Biochemist: A tryptophan on a helix stands out at this site on the YCII-related domain-containing protein from Uliginosibacterium sp.

The target sequence is: MKYYVIESHFEKPFETFGDIVPQHRAWLQAWYDKGVLLCSGPKSDKTGGMLVGRADDISAMQALIDGDPYHRNGLARYRIQEFDAVKKAAVLEAG

The starting antibody Fv is: VH: EVQLQQSGAELVKAGASVKLSCPASGLTFTDHDMHWVKQRPEQGLEWIGRINAKDGSTKFDPKFQGKATITADTSSNTAYLQLSSLTSEDTAVYYCARRYKLSLDYWGQGTTLTVSS VL: DIQMTQSSSSFSVSLGDRVTITCKATEDVGPYVAWYQQKPGSAPRLLISGADYLETGVPSRFSGSGSGKDYTLSITSLQTEDVATYYCQQNLLYSFTFGGGTKLEIK

Structural biologist: That is target Trp31, which meets light Tyr32, Leu92 and Leu93, numbering sequentially along each chain. All structures and outcomes here are computed predictions, untested by experiment.

Biochemist: Would dropping light G50Y/L92Y mean missing a better binder?

Structural biologist: No, predicted binding falls sharply. In the starting design, our incumbent, the light Gly50 backbone hydrogen-bonds to target Arg72, and light Leu92 rests on target Trp31. The mutant has no reliable placement. Crowding is plausible, but either tyrosine could be responsible.

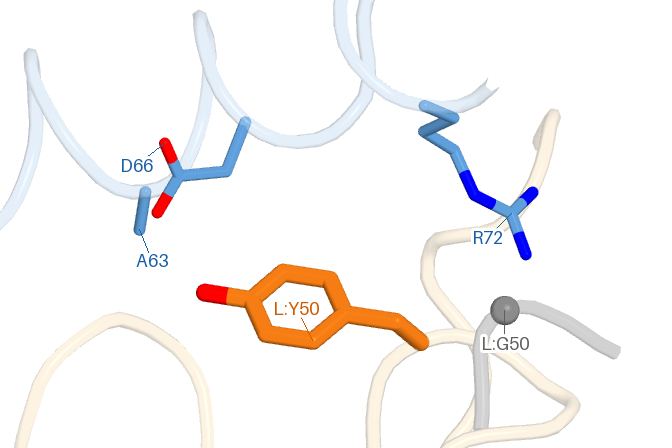
Light G50Y, with the old residue gray, the new orange, and target Ala63, Asp66 and Arg72 blue. These views use one predicted model apiece and draw its polar contacts as dashes; the text counts only contacts that most of the models share.

Biochemist: Is heavy K101R likely to hurt the interaction?

Structural biologist: No, it is predicted to stay about the same. Lysine and arginine both lie against target Asp66, so one long, positive side chain seems to stand in for the other. The incumbent stays.

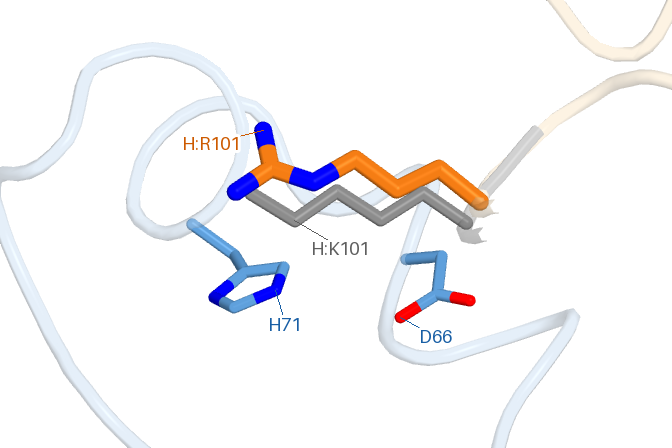
Heavy K101R with target Asp66 and His71.

Biochemist: Does heavy S57K with light L92M make a better or a worse binder?

Structural biologist: A far better one, as modelled, and it becomes the incumbent. Light Met92 keeps the contact with target Trp31 and also reaches target Lys34, perhaps because its flexible, unbranched chain fits along both. Heavy Ser57 only grazes target Asp57, and the lysine grazes target Lys2, Asp57 and Glu82. Neither change can take the credit alone.

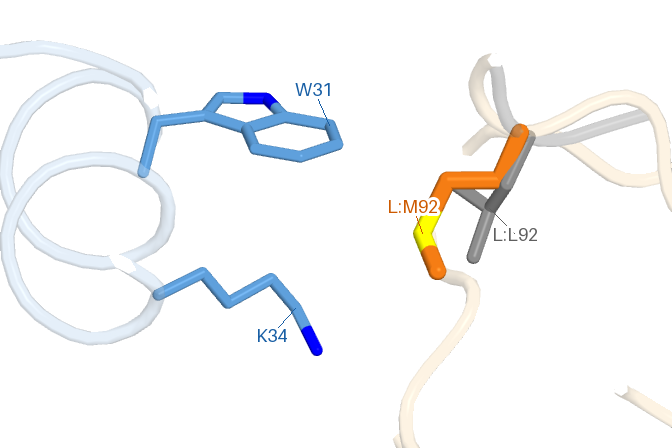
Light L92M with target Trp31 and Lys34.

Biochemist: Relative to that incumbent, would heavy R99I/K101N raise or lower binding?

Structural biologist: Lower it, by prediction, so neither change is kept. Heavy Arg99 lies against target Ala63 and forms a salt bridge with target Asp66, whereas isoleucine makes no lasting contact. Heavy Asn101 trades target Asp66 for a hydrogen bond to target His71. Light Tyr94 gains target Ser59 and Ala63, but heavy Leu102 loses target Arg72. The gains apparently fail to cover the losses.

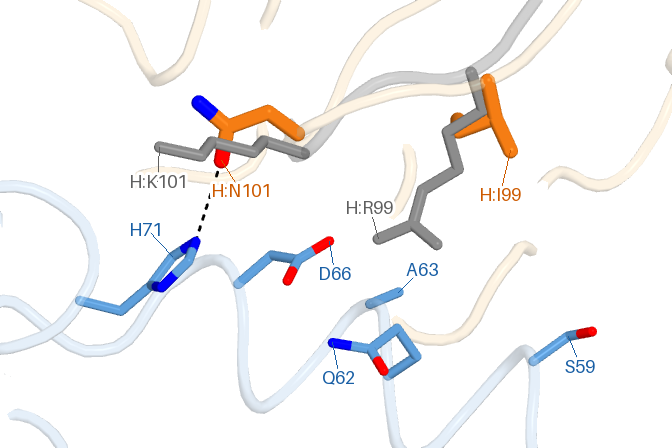
Heavy R99I/K101N with target Ala63, Asp66 and His71.

Biochemist: Does heavy L102F with light Y32F make the antibody stick better?

Structural biologist: No, modelled binding is far worse, with no dependable pose. In the incumbent, heavy Leu102 sits against target Asp66, Gly67 and Arg72. Light Tyr32 nestles against target Trp31, Leu64 and Gly67, hydrogen-bonding to target Trp27, Trp31 and the Leu64 backbone. Phenylalanine lacks tyrosine's hydroxyl and is bulkier than leucine, so either change could do harm.

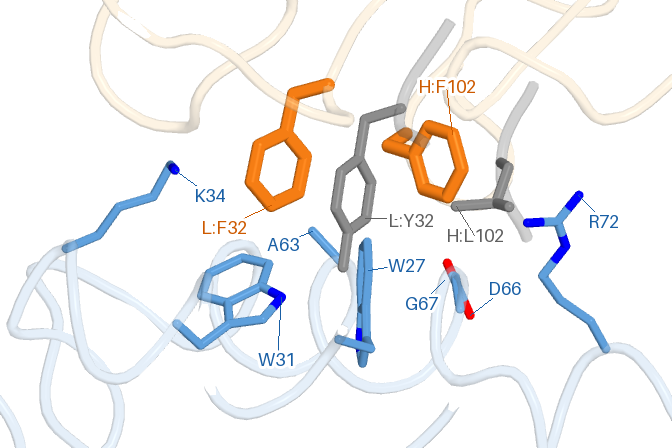
Heavy L102F and light Y32F with target Trp27, Trp31, Asp66, Gly67 and Arg72.

Biochemist: True or false: heavy R50K would cost some binding.

Structural biologist: True, and the predicted loss is large. Heavy Arg50 forms a salt bridge with target Asp57, while the mutant cannot be placed with confidence. Lysine keeps the charge, which suggests that arginine's reach or its forked hydrogen-bonding tip matters.

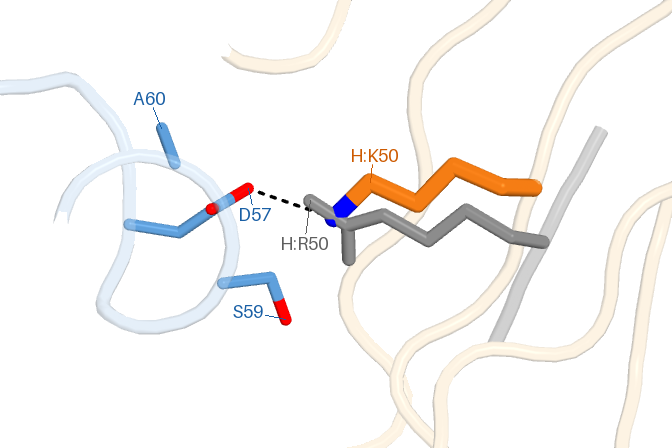
Heavy R50K with target Asp57, Ser59 and Ala60.

Biochemist: If I set aside light D28Q/Y32R, do I overlook a better binder?

Structural biologist: No, expected binding drops steeply. Light Asp28 only brushes target Lys34, while light Tyr32 fits against both target tryptophans. Putting a charge in place of that ring is the likelier cause, though the changes come together and no trustworthy pose emerges.

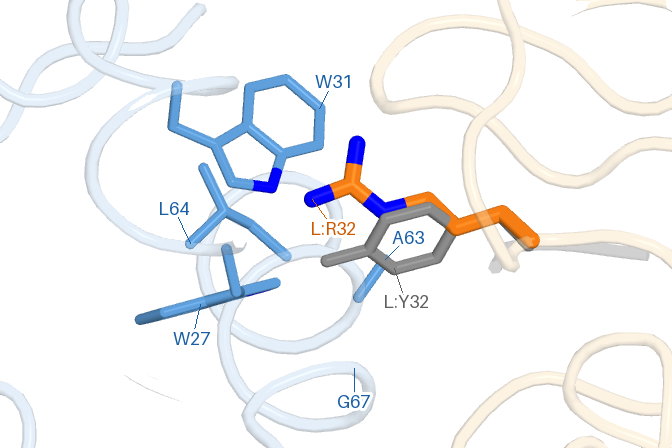
Light Y32R laid onto the earlier design's pose, with target Trp27, Trp31 and Leu64.

Biochemist: Should I expect light G50A to hurt the interaction?

Structural biologist: Yes, it is predicted to weaken. Alanine keeps glycine's backbone hydrogen bond to target Arg72 and even adds packing against it, so the contacts don't explain the decline. Glycine stays.

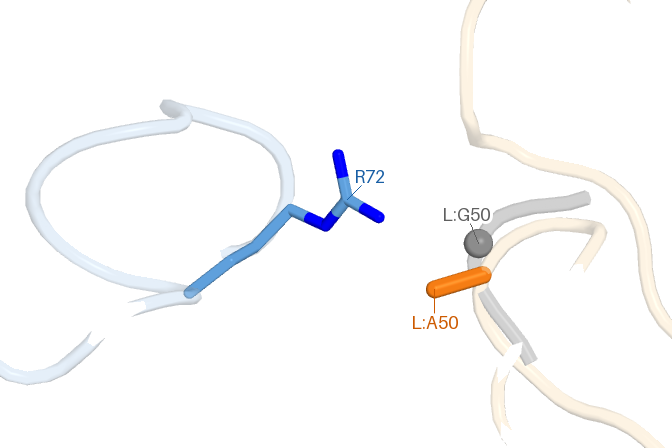
Light G50A with target Arg72.

Biochemist: Is the mutant with heavy R99L and light P31Y a better or a worse binder?

Structural biologist: Far worse, as computed, and the pose shifts. Heavy Leu99 loses arginine's hold on target Ala63 and Asp66. Light Pro31 skims target Gly67 and Arg72, whereas the tyrosine settles on target Gln23 and Ala26. Heavy Asp33 and Asn52 lose their hydrogen bonds to target Ser59, heavy Arg50 loses its salt bridge, and light Asp28 nears the like-charged target Asp33. Some new packing apparently cannot compensate.

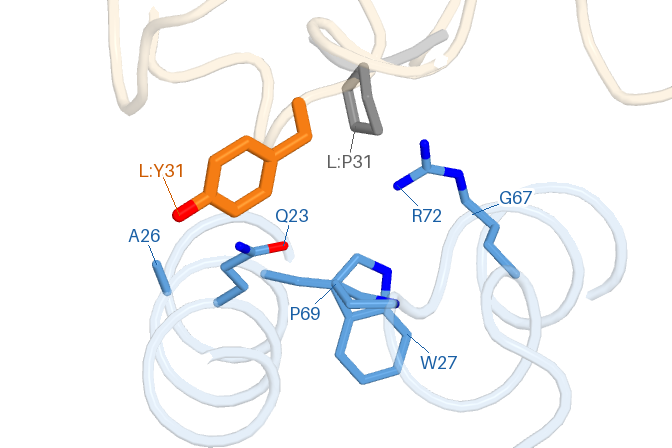
Light P31Y with target Gln23, Ala26, Gly67 and Arg72.

Biochemist: Would heavy R99N with light Y32F raise or lower binding?

Structural biologist: Lower it greatly, the prediction says, leaving no convincing pose. The mutant removes both the charge that pairs with target Asp66 and the hydroxyl facing the target tryptophans. Their shares of the loss can't be separated.

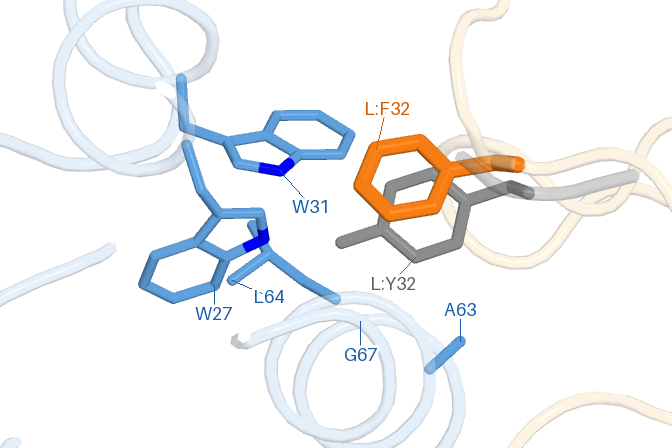
Light Y32F laid onto the earlier design's pose, with target Trp27, Trp31 and Leu64.

Biochemist: Does heavy R99Y help the antibody stick?

Structural biologist: Yes, predicted binding improves, making this the incumbent. Tyrosine keeps the packing against target Ala63 and replaces the salt bridge to target Asp66 with a hydrogen bond. Light Tyr94 gains target Ser59 and Ala63, while heavy Lys101 eases off target Asp66 and light Leu93 off target Ala60 and Leu64. I infer that heavy position 99 suits a long side chain with a polar tip, which isoleucine, leucine and asparagine cannot offer.

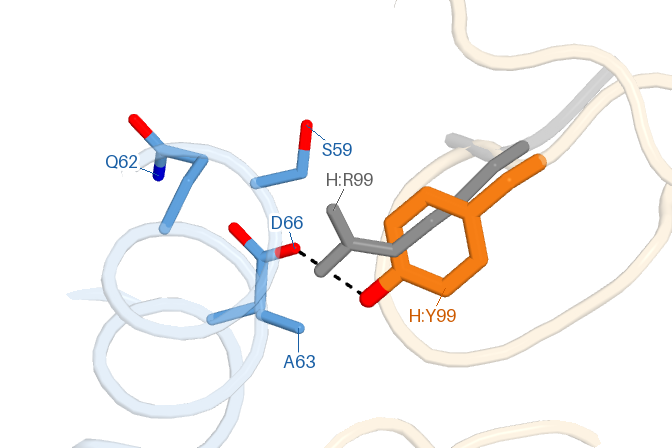
Heavy R99Y with target Ala63 and Asp66.

Biochemist: True or false: heavy K57R with light Y94L would cost binding.

Structural biologist: False; modelled binding improves, and both changes carry forward. Like the lysine, heavy Arg57 sits near the positive target Lys2, but it adds a salt bridge to target Glu82 that may offset the repulsion. Light Leu94 keeps target Ser59 and Ala63 and gives up target Ala60. Light Leu93 regains target Ala60 and Leu64, and light Asp28 gains a backbone hydrogen bond to target Lys34. Either change could drive the improvement.

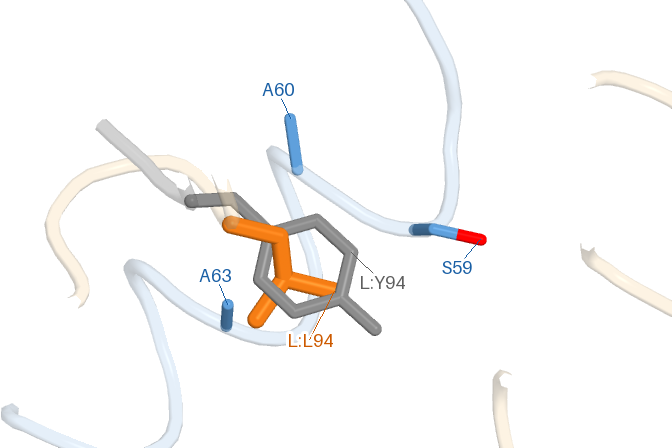
Light Y94L with target Ser59, Ala60 and Ala63.

Biochemist: Would leaving out heavy K101R with light G30V mean missing a better binder?

Structural biologist: No, it is expected to bind about the same, so the incumbent stays. Either side chain at heavy position 101 merely brushes target Asp66 and His71, and light position 30 makes no persistent contact before or after. Light Pro31 gains packing against target Arg72, without evident benefit.

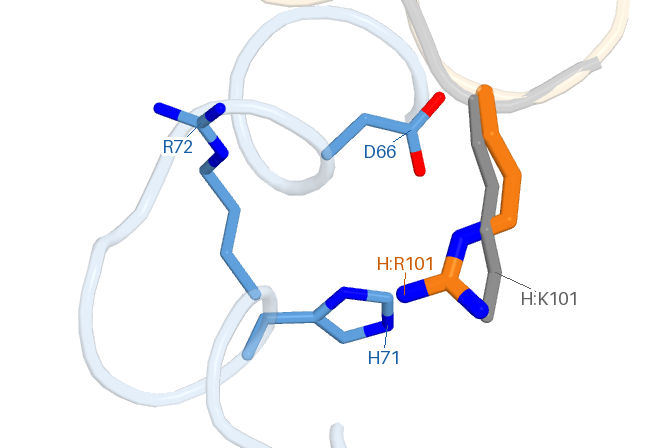
Heavy K101R with target Asp66, His71 and Arg72.

Biochemist: Is light G30V alone likely to hurt?

Structural biologist: No, the predicted interaction is roughly unchanged. Neither glycine nor valine engages the target steadily, which probably explains the tolerance. The change isn't kept.

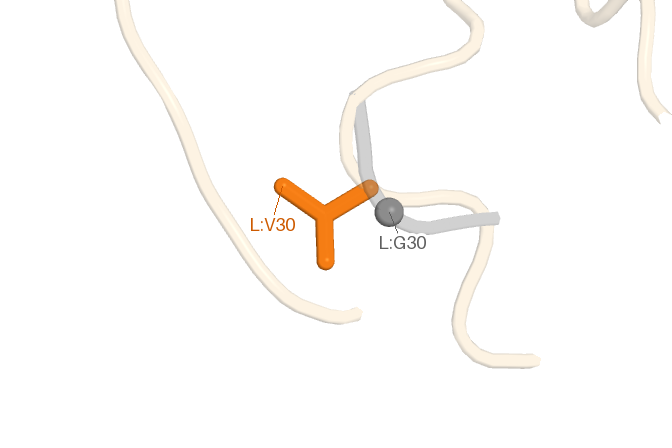
Light G30V, with no target residue close enough to be drawn.

Biochemist: Does light D28G/Y32W give a better or a worse binder?

Structural biologist: A much worse one, by prediction. Light Gly28 loses the backbone hydrogen bond to target Lys34. Light Trp32 still covers the hydrophobic patch, but exchanges tyrosine's hydrogen bonds for one to the target Ala63 backbone. Heavy Leu102 also loses target Arg72, and light Leu93 loses target Leu64. The larger ring may disturb the fit, though the glycine could contribute.

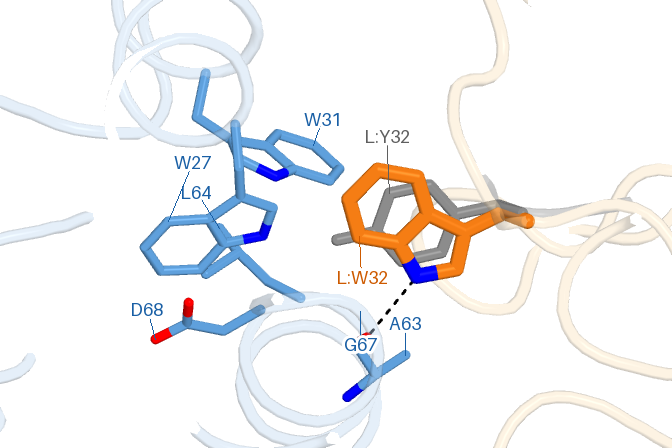
Light Y32W with target Trp27, Trp31, Ala63, Leu64 and Gly67.

Biochemist: Which design comes out best overall?

Structural biologist: The one carrying heavy S57R/R99Y and light L92M/Y94L. It has a confidently modelled interface and is predicted to bind far better than the start.

Its sequence is: VH: EVQLQQSGAELVKAGASVKLSCPASGLTFTDHDMHWVKQRPEQGLEWIGRINAKDGRTKFDPKFQGKATITADTSSNTAYLQLSSLTSEDTAVYYCARYYKLSLDYWGQGTTLTVSS VL: DIQMTQSSSSFSVSLGDRVTITCKATEDVGPYVAWYQQKPGSAPRLLISGADYLETGVPSRFSGSGSGKDYTLSITSLQTEDVATYYCQQNMLLSFTFGGGTKLEIK

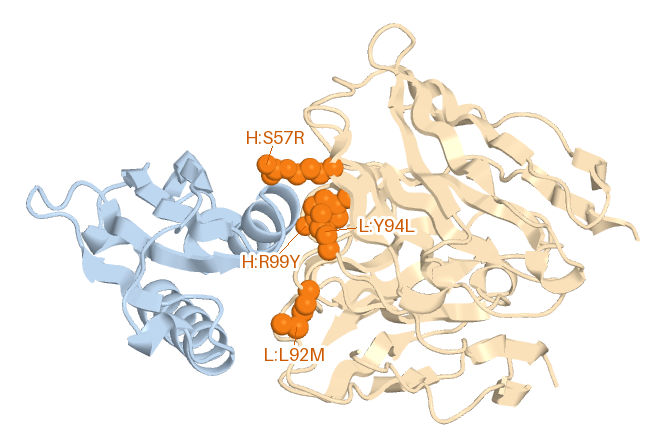
The final complex, with the target pale blue, the binder pale orange, and side chains that differ from the start as orange spheres.

Biochemist: What does this target want from a binder?

Structural biologist: The predictions favor a hydrophobic core with polar contacts around it. Light Tyr32 offers a ring and a hydroxyl to target Trp27 and Trp31, with light Met92, Leu93 and Leu94 and heavy Leu102 packing nearby. Heavy Tyr99 reaches target Asp66, and heavy Asp33 and Asn52 hydrogen-bond to target Ser59. Heavy Arg50, Arg57 and Lys59 pair with target Asp57, Glu82 and Asp56 respectively, while light Glu27 and Asp52 meet target Lys34 and Arg72.

They disfavor lysine at heavy position 50 and enlarging light Gly50. They also argue against replacing light Tyr32 or putting shorter side chains at heavy position 99, although that evidence comes only from paired changes. Heavy K101R and light G30V look tolerated but bring no predicted gain.